Biochemist: The target is a START domain-containing protein, with this sequence: RKYILSCKQNEVPLSVPWDPSNQKGMGFNNVLALTLLASRGAWELVSVQNGIKLYSCEEGGLLSFRIEMRACVSAEQAFLLLSDLQHRAAWDKHYQKCSLIQAADEDDAIYSVESLAIRKGLRPQDFVVLMSRRRPCQSSRDPYVIAFRSVTLPAAPPSPDFTRSEVLCAGFIVQQLNSSETRISYYNQATPAVLPYISKDIAGLSVESHALFLACKTFLENN

The starting nanobody is: QLQLVESGGGLVQAGGSLRLSCTASGSTGSMGWFRQGPGKEREFVAYIFWGGGETYYADSVKGRFTISRDNAKNTLYLQMNSLKSEDTAVYYCAALVVDDSVFLVWGKGTRVTVSS

This is the structural model for those sequences.
Amino acid sequence: RKYILSCKQNEVPLSVPWDPSNQKGMGFNNVLALTLLASRGAWELVSVQNGIKLYSCEEGGLLSFRIEMRACVSAEQAFLLLSDLQHRAAWDKHYQKCSLIQAADEDDAIYSVESLAIRKGLRPQDFVVLMSRRRPCQSSRDPYVIAFRSVTLPAAPPSPDFTRSEVLCAGFIVQQLNSSETRISYYNQATPAVLPYISKDIAGLSVESHALFLACKTFLENN
Amino acid sequence: QLQLVESGGGLVQAGGSLRLSCTASGSTGSMGWFRQGPGKEREFVAYIFWGGGETYYADSVKGRFTISRDNAKNTLYLQMNSLKSEDTAVYYCAALVVDDSVFLVWGKGTRVTVSS
Repeated sequence: RKYILSCKQNEVPLSVPWDPSNQKGMGFNNVLALTLLASRGAWELVSVQNGIKLYSCEEGGLLSFRIEMRACVSAEQAFLLLSDLQHRAAWDKHYQKCSLIQAADEDDAIYSVESLAIRKGLRPQDFVVLMSRRRPCQSSRDPYVIAFRSVTLPAAPPSPDFTRSEVLCAGFIVQQLNSSETRISYYNQATPAVLPYISKDIAGLSVESHALFLACKTFLENN
Repeated sequence: QLQLVESGGGLVQAGGSLRLSCTASGSTGSMGWFRQGPGKEREFVAYIFWGGGETYYADSVKGRFTISRDNAKNTLYLQMNSLKSEDTAVYYCAALVVDDSVFLVWGKGTRVTVSS
């Protein structure tokens, strides 16, 4: 099985060097990449379980997937919970440890993440990721956005204890639907930042994704 | 259905200026400009977030292009100064739409040709 696809997009490269002189630009590019991924017209429904929908899309030789669900939680609360990577392990069993490396500002921060090995017998994974958040203002029609991508830093070189893995384009788009429900959509292109088990076959991807996001929904609704 | 109509494209000499407009038929979220040169993939040019008016530019256009929005007219602008032959492209307006899903709506584009 192949868990990680290493392929550059035209507008969003894989791991990029963190540029302290362009922190706002890097954060914006991260959010824009997720918005462009979400806007594709070729999403194909793969499976539905417990009201959680899995879609897939292949474009430019890259496989992408989308999980869509509704949860009884406000969009603002879901945004706060989902962007708190230190709470991620409460619902994502593959996350082992998360450490803040650097806060560029309130909404852009770099984290070190340790995750379970892709499969038995391999080293555990680590990631160095830029998390970029954006929230709508009161009069805005935009959703809440939490975007992730891998960056490189001199202060966080690869370690022989881990397989340095990459998040190409991943994140959450969170939209208030009504007074009681929020739509949560998760996207991942070619790398399973929150779904470390990726299968070449659709059946394997469906089982892992539905189990993980049922746990996510339960976590959001209980907090 | 939201419709976006770009205008203002044309032929211009290198070093010249041009102003693009994009009128939306209804309410939008954030908006931006993208472009596609001959034989190239569509690339980001400039973006403006709603609310605070935060703007972002591709490195290739910083200092030369200015994005702005007139909310009363539902119109997005791109002021292009100091044009270069590399700016030759079809320019597309994009707007974020939130209905049953979140996606970008694209205009049909307006052609800009910069001659040397």

Structural biologist: All the structures and outcomes here are computed predictions about the binding interface, not measurements.

Biochemist: What does p.Ser27Gln do in the nanobody?

Structural biologist: Predicted binding is about the same. Serine and glutamine alike only graze the target's Arg141, and the binder's Trp50 loses its packing against target Asp142. The starting sequence remains the working design.

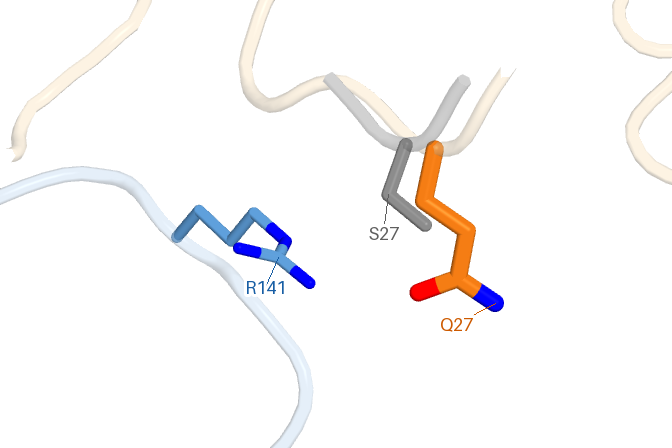
The p.Ser27Gln change, with the old side chain in gray, the new one in orange and target Arg141 in blue. Dashes in these pictures mark polar contacts in a single prediction; the discussion ignores those that don't recur across predictions.

Biochemist: And p.Gly29Tyr?

Structural biologist: That variant is predicted to bind far worse. Gly29 lightly brushes target Arg141 and Asp142, and with tyrosine the nanobody cannot be placed reliably. A large ring may not fit, or the loop may need glycine's flexibility.

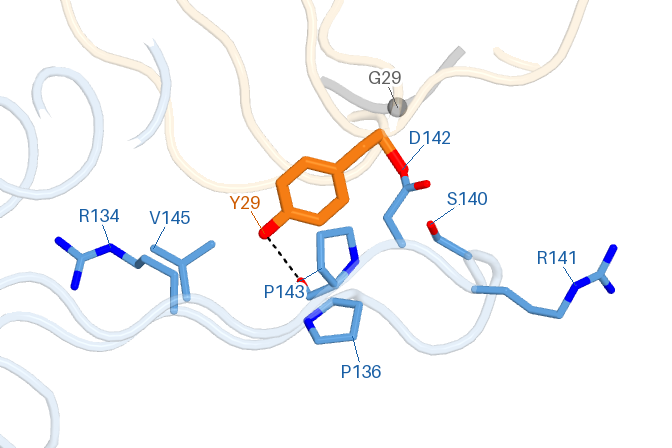
The p.Gly29Tyr change, with target residues including Arg141 and Asp142.

Biochemist: What about p.Val98Thr?

Structural biologist: It is predicted to bind better, and becomes the working design. Valine rests against target Pro143 and Gln175. Threonine keeps the Pro143 contact, hydrogen-bonds to the backbone of target Arg141, and bonds to Gln175 through its own backbone. Adding a hydroxyl at nearly the same size seems to suit this polar spot, although binder Trp50 stops packing against target Asp142.

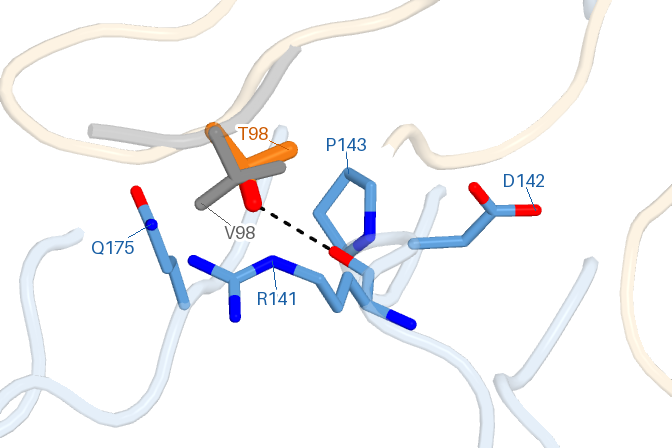
The p.Val98Thr change, with target Arg141, Asp142, Pro143 and Gln175.

Biochemist: How does p.Ser30Lys fare?

Structural biologist: Much weaker binding is predicted. Ser30 hydrogen-bonds to target Asp142 through both backbone and side chain, whereas the lysine variant has no dependable binding arrangement. Lysine's charge might look suited to aspartate, but its length probably spoils the close fit.

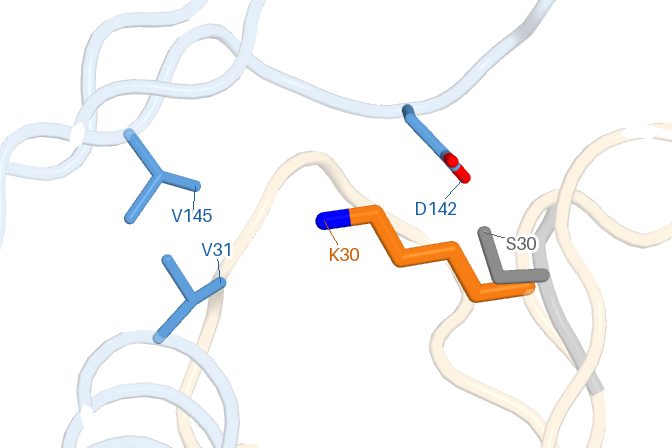
The p.Ser30Lys variant laid onto the working design's pose, with target Val31, Asp142 and Val145.

Biochemist: What happens with p.Tyr47Ile?

Structural biologist: The nanobody is predicted to bind far more weakly. Tyr47 lies against Phe28 on a target helix, and with isoleucine the modelled complex becomes uncertain. A branched hydrophobic side chain may be a poor substitute for contact between aromatic rings.

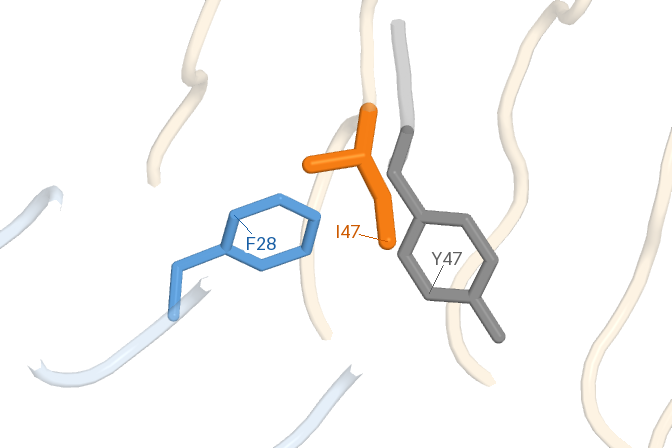
The p.Tyr47Ile change, with target Phe28.

Biochemist: Back at position 30, what about p.Ser30Arg?

Structural biologist: This variant is predicted to bind far worse. Where serine bonds to target Asp142, arginine gives no trustworthy placement. As with lysine, a positive charge apparently cannot replace a small, well-positioned hydroxyl.

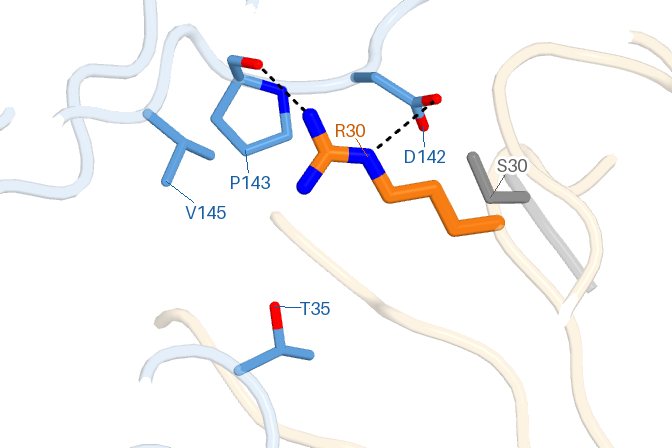
The p.Ser30Arg change, with target Thr35, Asp142, Pro143 and Val145.

Biochemist: And p.Leu104Gly?

Structural biologist: Predicted binding is far weaker. Leu104 sits against the target's helical Thr35 and Ser39, with its backbone hydrogen-bonded to Ser39. The glycine variant cannot be positioned with confidence, plausibly because it removes that packing and loosens the loop.

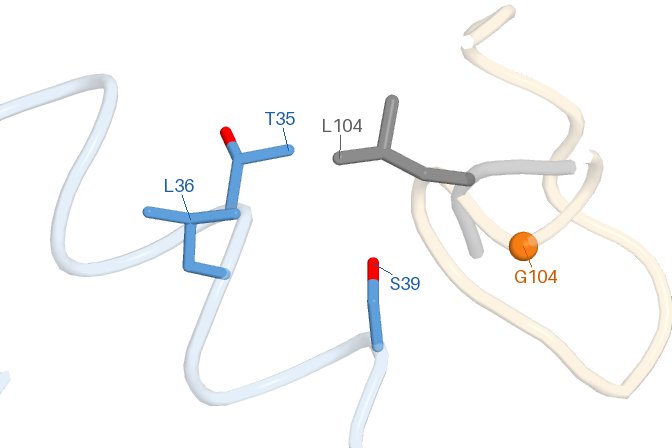
The p.Leu104Gly variant laid onto the working design's pose, with target Thr35, Leu36 and Ser39.

Biochemist: What does p.Gly51Tyr do?

Structural biologist: It is predicted to bind much worse. Gly51 only skims Cys137 in a target loop, and tyrosine leaves the binding geometry unresolved. Crowding or backbone strain could be responsible, so a faint contact need not mean spare room.

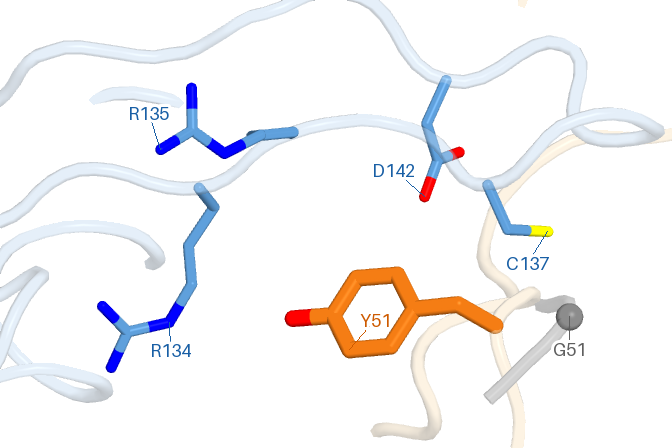
The p.Gly51Tyr change, with target Arg134, Arg135, Cys137 and Asp142.

Biochemist: How about p.Leu104Phe?

Structural biologist: This one is predicted to bind far more tightly. Phenylalanine keeps leucine's contacts with target Thr35 and Ser39, including the backbone hydrogen bond, and also reaches Leu32 and Leu36. Covering more of this hydrophobic helix face probably explains the gain. Binder Ser27 also settles against target Arg141, and binder Leu96 against Thr35. Phe104 joins Thr98 in the working design.

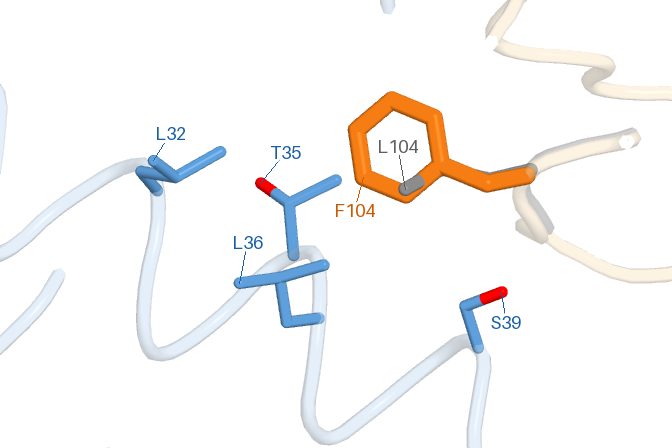
The p.Leu104Phe change, with target Leu32, Thr35, Leu36 and Ser39.

Biochemist: And p.Phe49Leu?

Structural biologist: The variant is predicted to bind more weakly. Phe49 contacts target Phe28 and Arg134, while leucine holds no consistent contact, perhaps lacking the ring's reach and flat face. Binder Val102 gains packing against target Pro143, but binder Ser27 loses its packing against target Arg141. Phe49 stays.

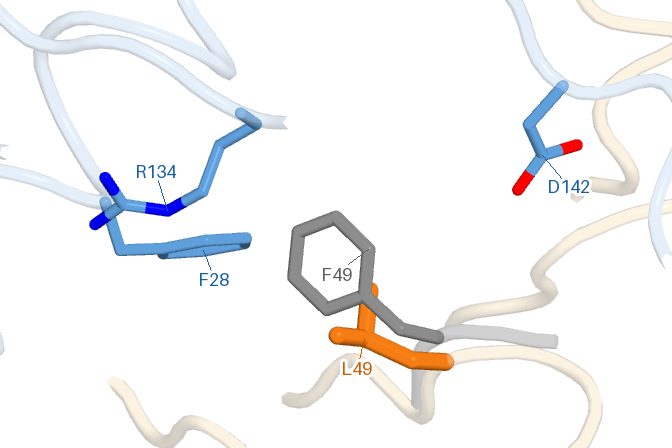
The p.Phe49Leu change, with target Phe28, Arg134 and Asp142.

Biochemist: What comes of p.Ser27Lys?

Structural biologist: Predicted binding is essentially unchanged. Lysine leans on target Arg141 as serine does, and binder Asp99 gains a backbone hydrogen bond to target Gln175 without evident benefit. Position 27 seems tolerant, and the working design keeps serine.

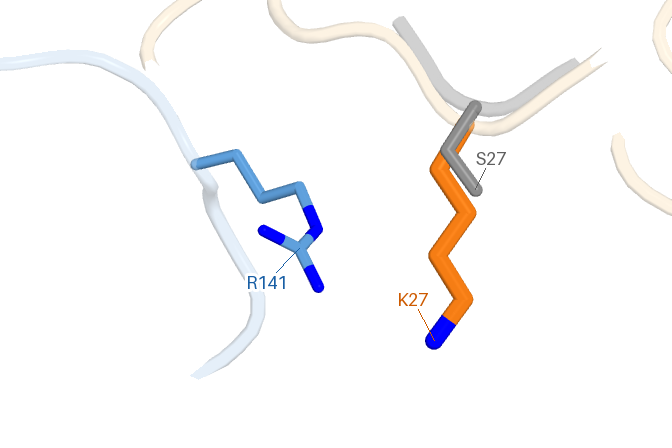
The p.Ser27Lys change, with target Arg141.

Biochemist: What about p.Val102Ile?

Structural biologist: It is predicted to bind worse, so valine stays. Both side chains meet Ile173 on a target strand, while binder Ser27 loses its packing against target Arg141. These contacts don't clearly explain the result.

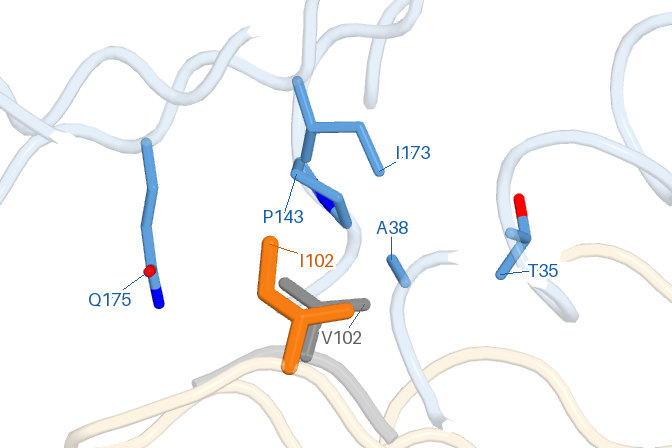
The p.Val102Ile change, with target residues including Pro143, Ile173 and Gln175.

Biochemist: How does p.Glu54Ser compare?

Structural biologist: Weaker binding is predicted. Glu54 forms a salt bridge with Arg134 on a target strand, whereas serine makes no lasting contact. It presumably lacks both the charge and the length required, and glutamate is retained.

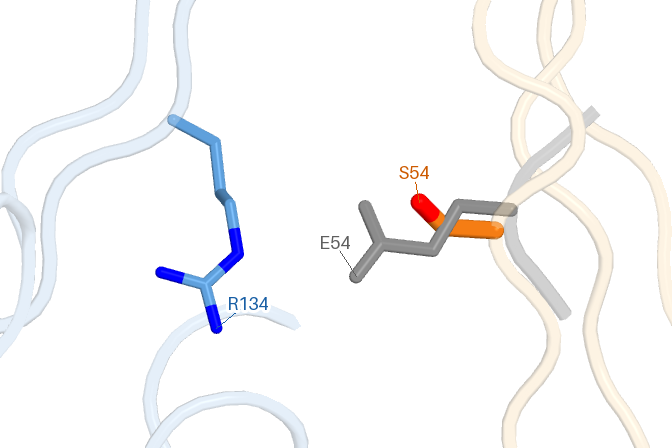
The p.Glu54Ser change, with target Arg134.

Biochemist: And p.Trp50Ser?

Structural biologist: That variant is predicted to bind far better, and becomes the working design. Serine preserves tryptophan's contact with target Ser140 and adds a hydrogen bond from its own backbone to target Asp142. Packing against target Pro143 passes from binder Thr98 to Val102. The smaller side chain may let the backbone sit more snugly against this target loop.

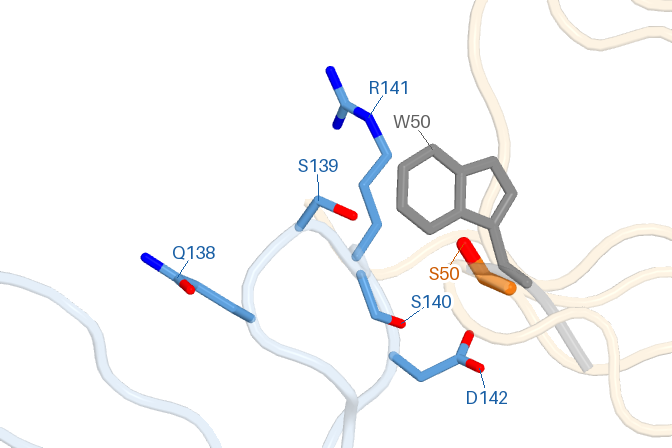
The p.Trp50Ser change, with target residues Gln138 through Asp142.

Biochemist: In this background, what does p.Ser30Lys do?

Structural biologist: Again, it is predicted to bind far more weakly. Ser30 still bonds to target Asp142 in the working design, and lysine again yields no reliable complex. The intervening changes don't appear to relax the need for serine.

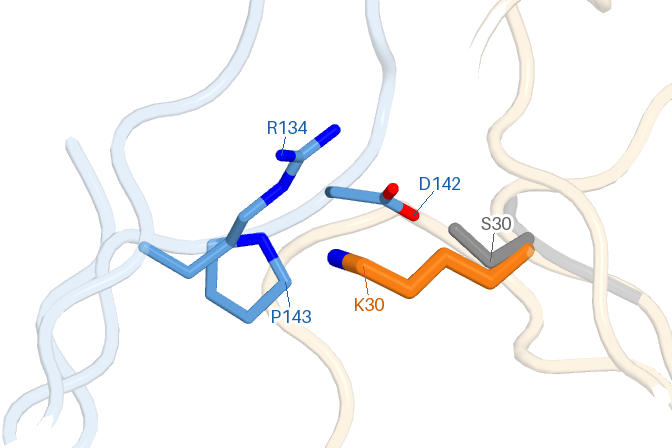
The p.Ser30Lys variant laid onto the working design's pose, with target Arg134, Asp142 and Pro143.

Biochemist: What happens with p.Tyr47Lys?

Structural biologist: Predicted binding is much worse. Tyr47 now lies against target Phe28 and Leu32, and with lysine the nanobody's placement is uncertain. A charge probably suits this hydrophobic patch poorly, and the isoleucine result suggests that the ring itself matters.

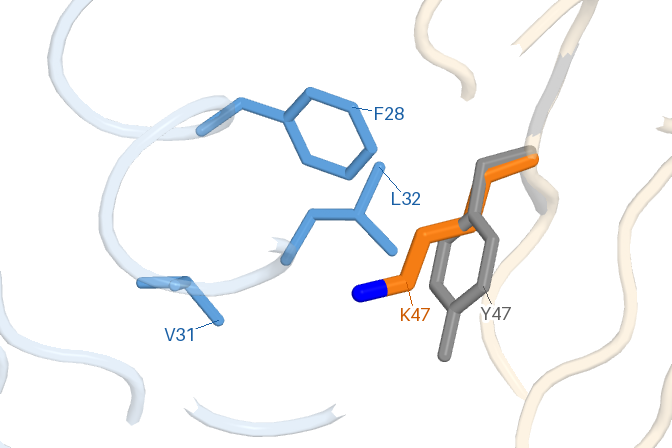
The p.Tyr47Lys variant laid onto the working design's pose, with target Phe28, Val31 and Leu32.

Biochemist: Which design comes out best overall?

Structural biologist: The one combining p.Val98Thr, p.Leu104Phe and p.Trp50Ser, which is predicted to bind far more tightly than the start. Numbered sequentially along the chain, as throughout, its sequence is: QLQLVESGGGLVQAGGSLRLSCTASGSTGSMGWFRQGPGKEREFVAYIFSGGGETYYADSVKGRFTISRDNAKNTLYLQMNSLKSEDTAVYYCAALVTDDSVFFVWGKGTRVTVSS

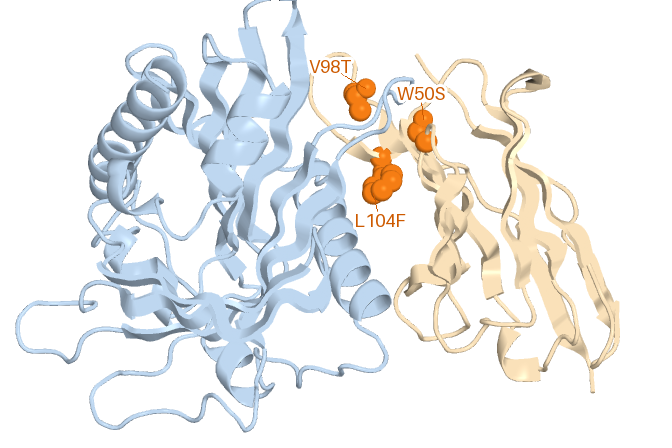
The whole final complex, with the target in pale blue, the binder in pale orange and side chains that differ from the start as orange spheres.

Biochemist: So what does this target want from a binder?

Structural biologist: Along the target's helical face, from Phe28 to Ser39, the predictions favor aromatic side chains at binder Tyr47, Phe49 and Phe104. Against the target loop around Arg141 and Asp142, they favor small residues that hydrogen-bond through side chain or backbone: binder Ser30, Ser50 and Thr98.

On the target's strands, they favor an acidic binder Glu54 opposite Arg134 and a compact binder Val102 against Ile173. Binder Asp99 and Asp100 also form modelled salt bridges with target Arg141 and Arg183, respectively, though no variant tests them.

Binder position 27 accepts glutamine or lysine with little predicted effect. Elsewhere in the binder, the predictions argue against long basic side chains at 30, bulky rings at Gly29, Ser50 or Gly51, isoleucine at 102, removing the charge at 54, and giving up the rings at 47, 49 or 104.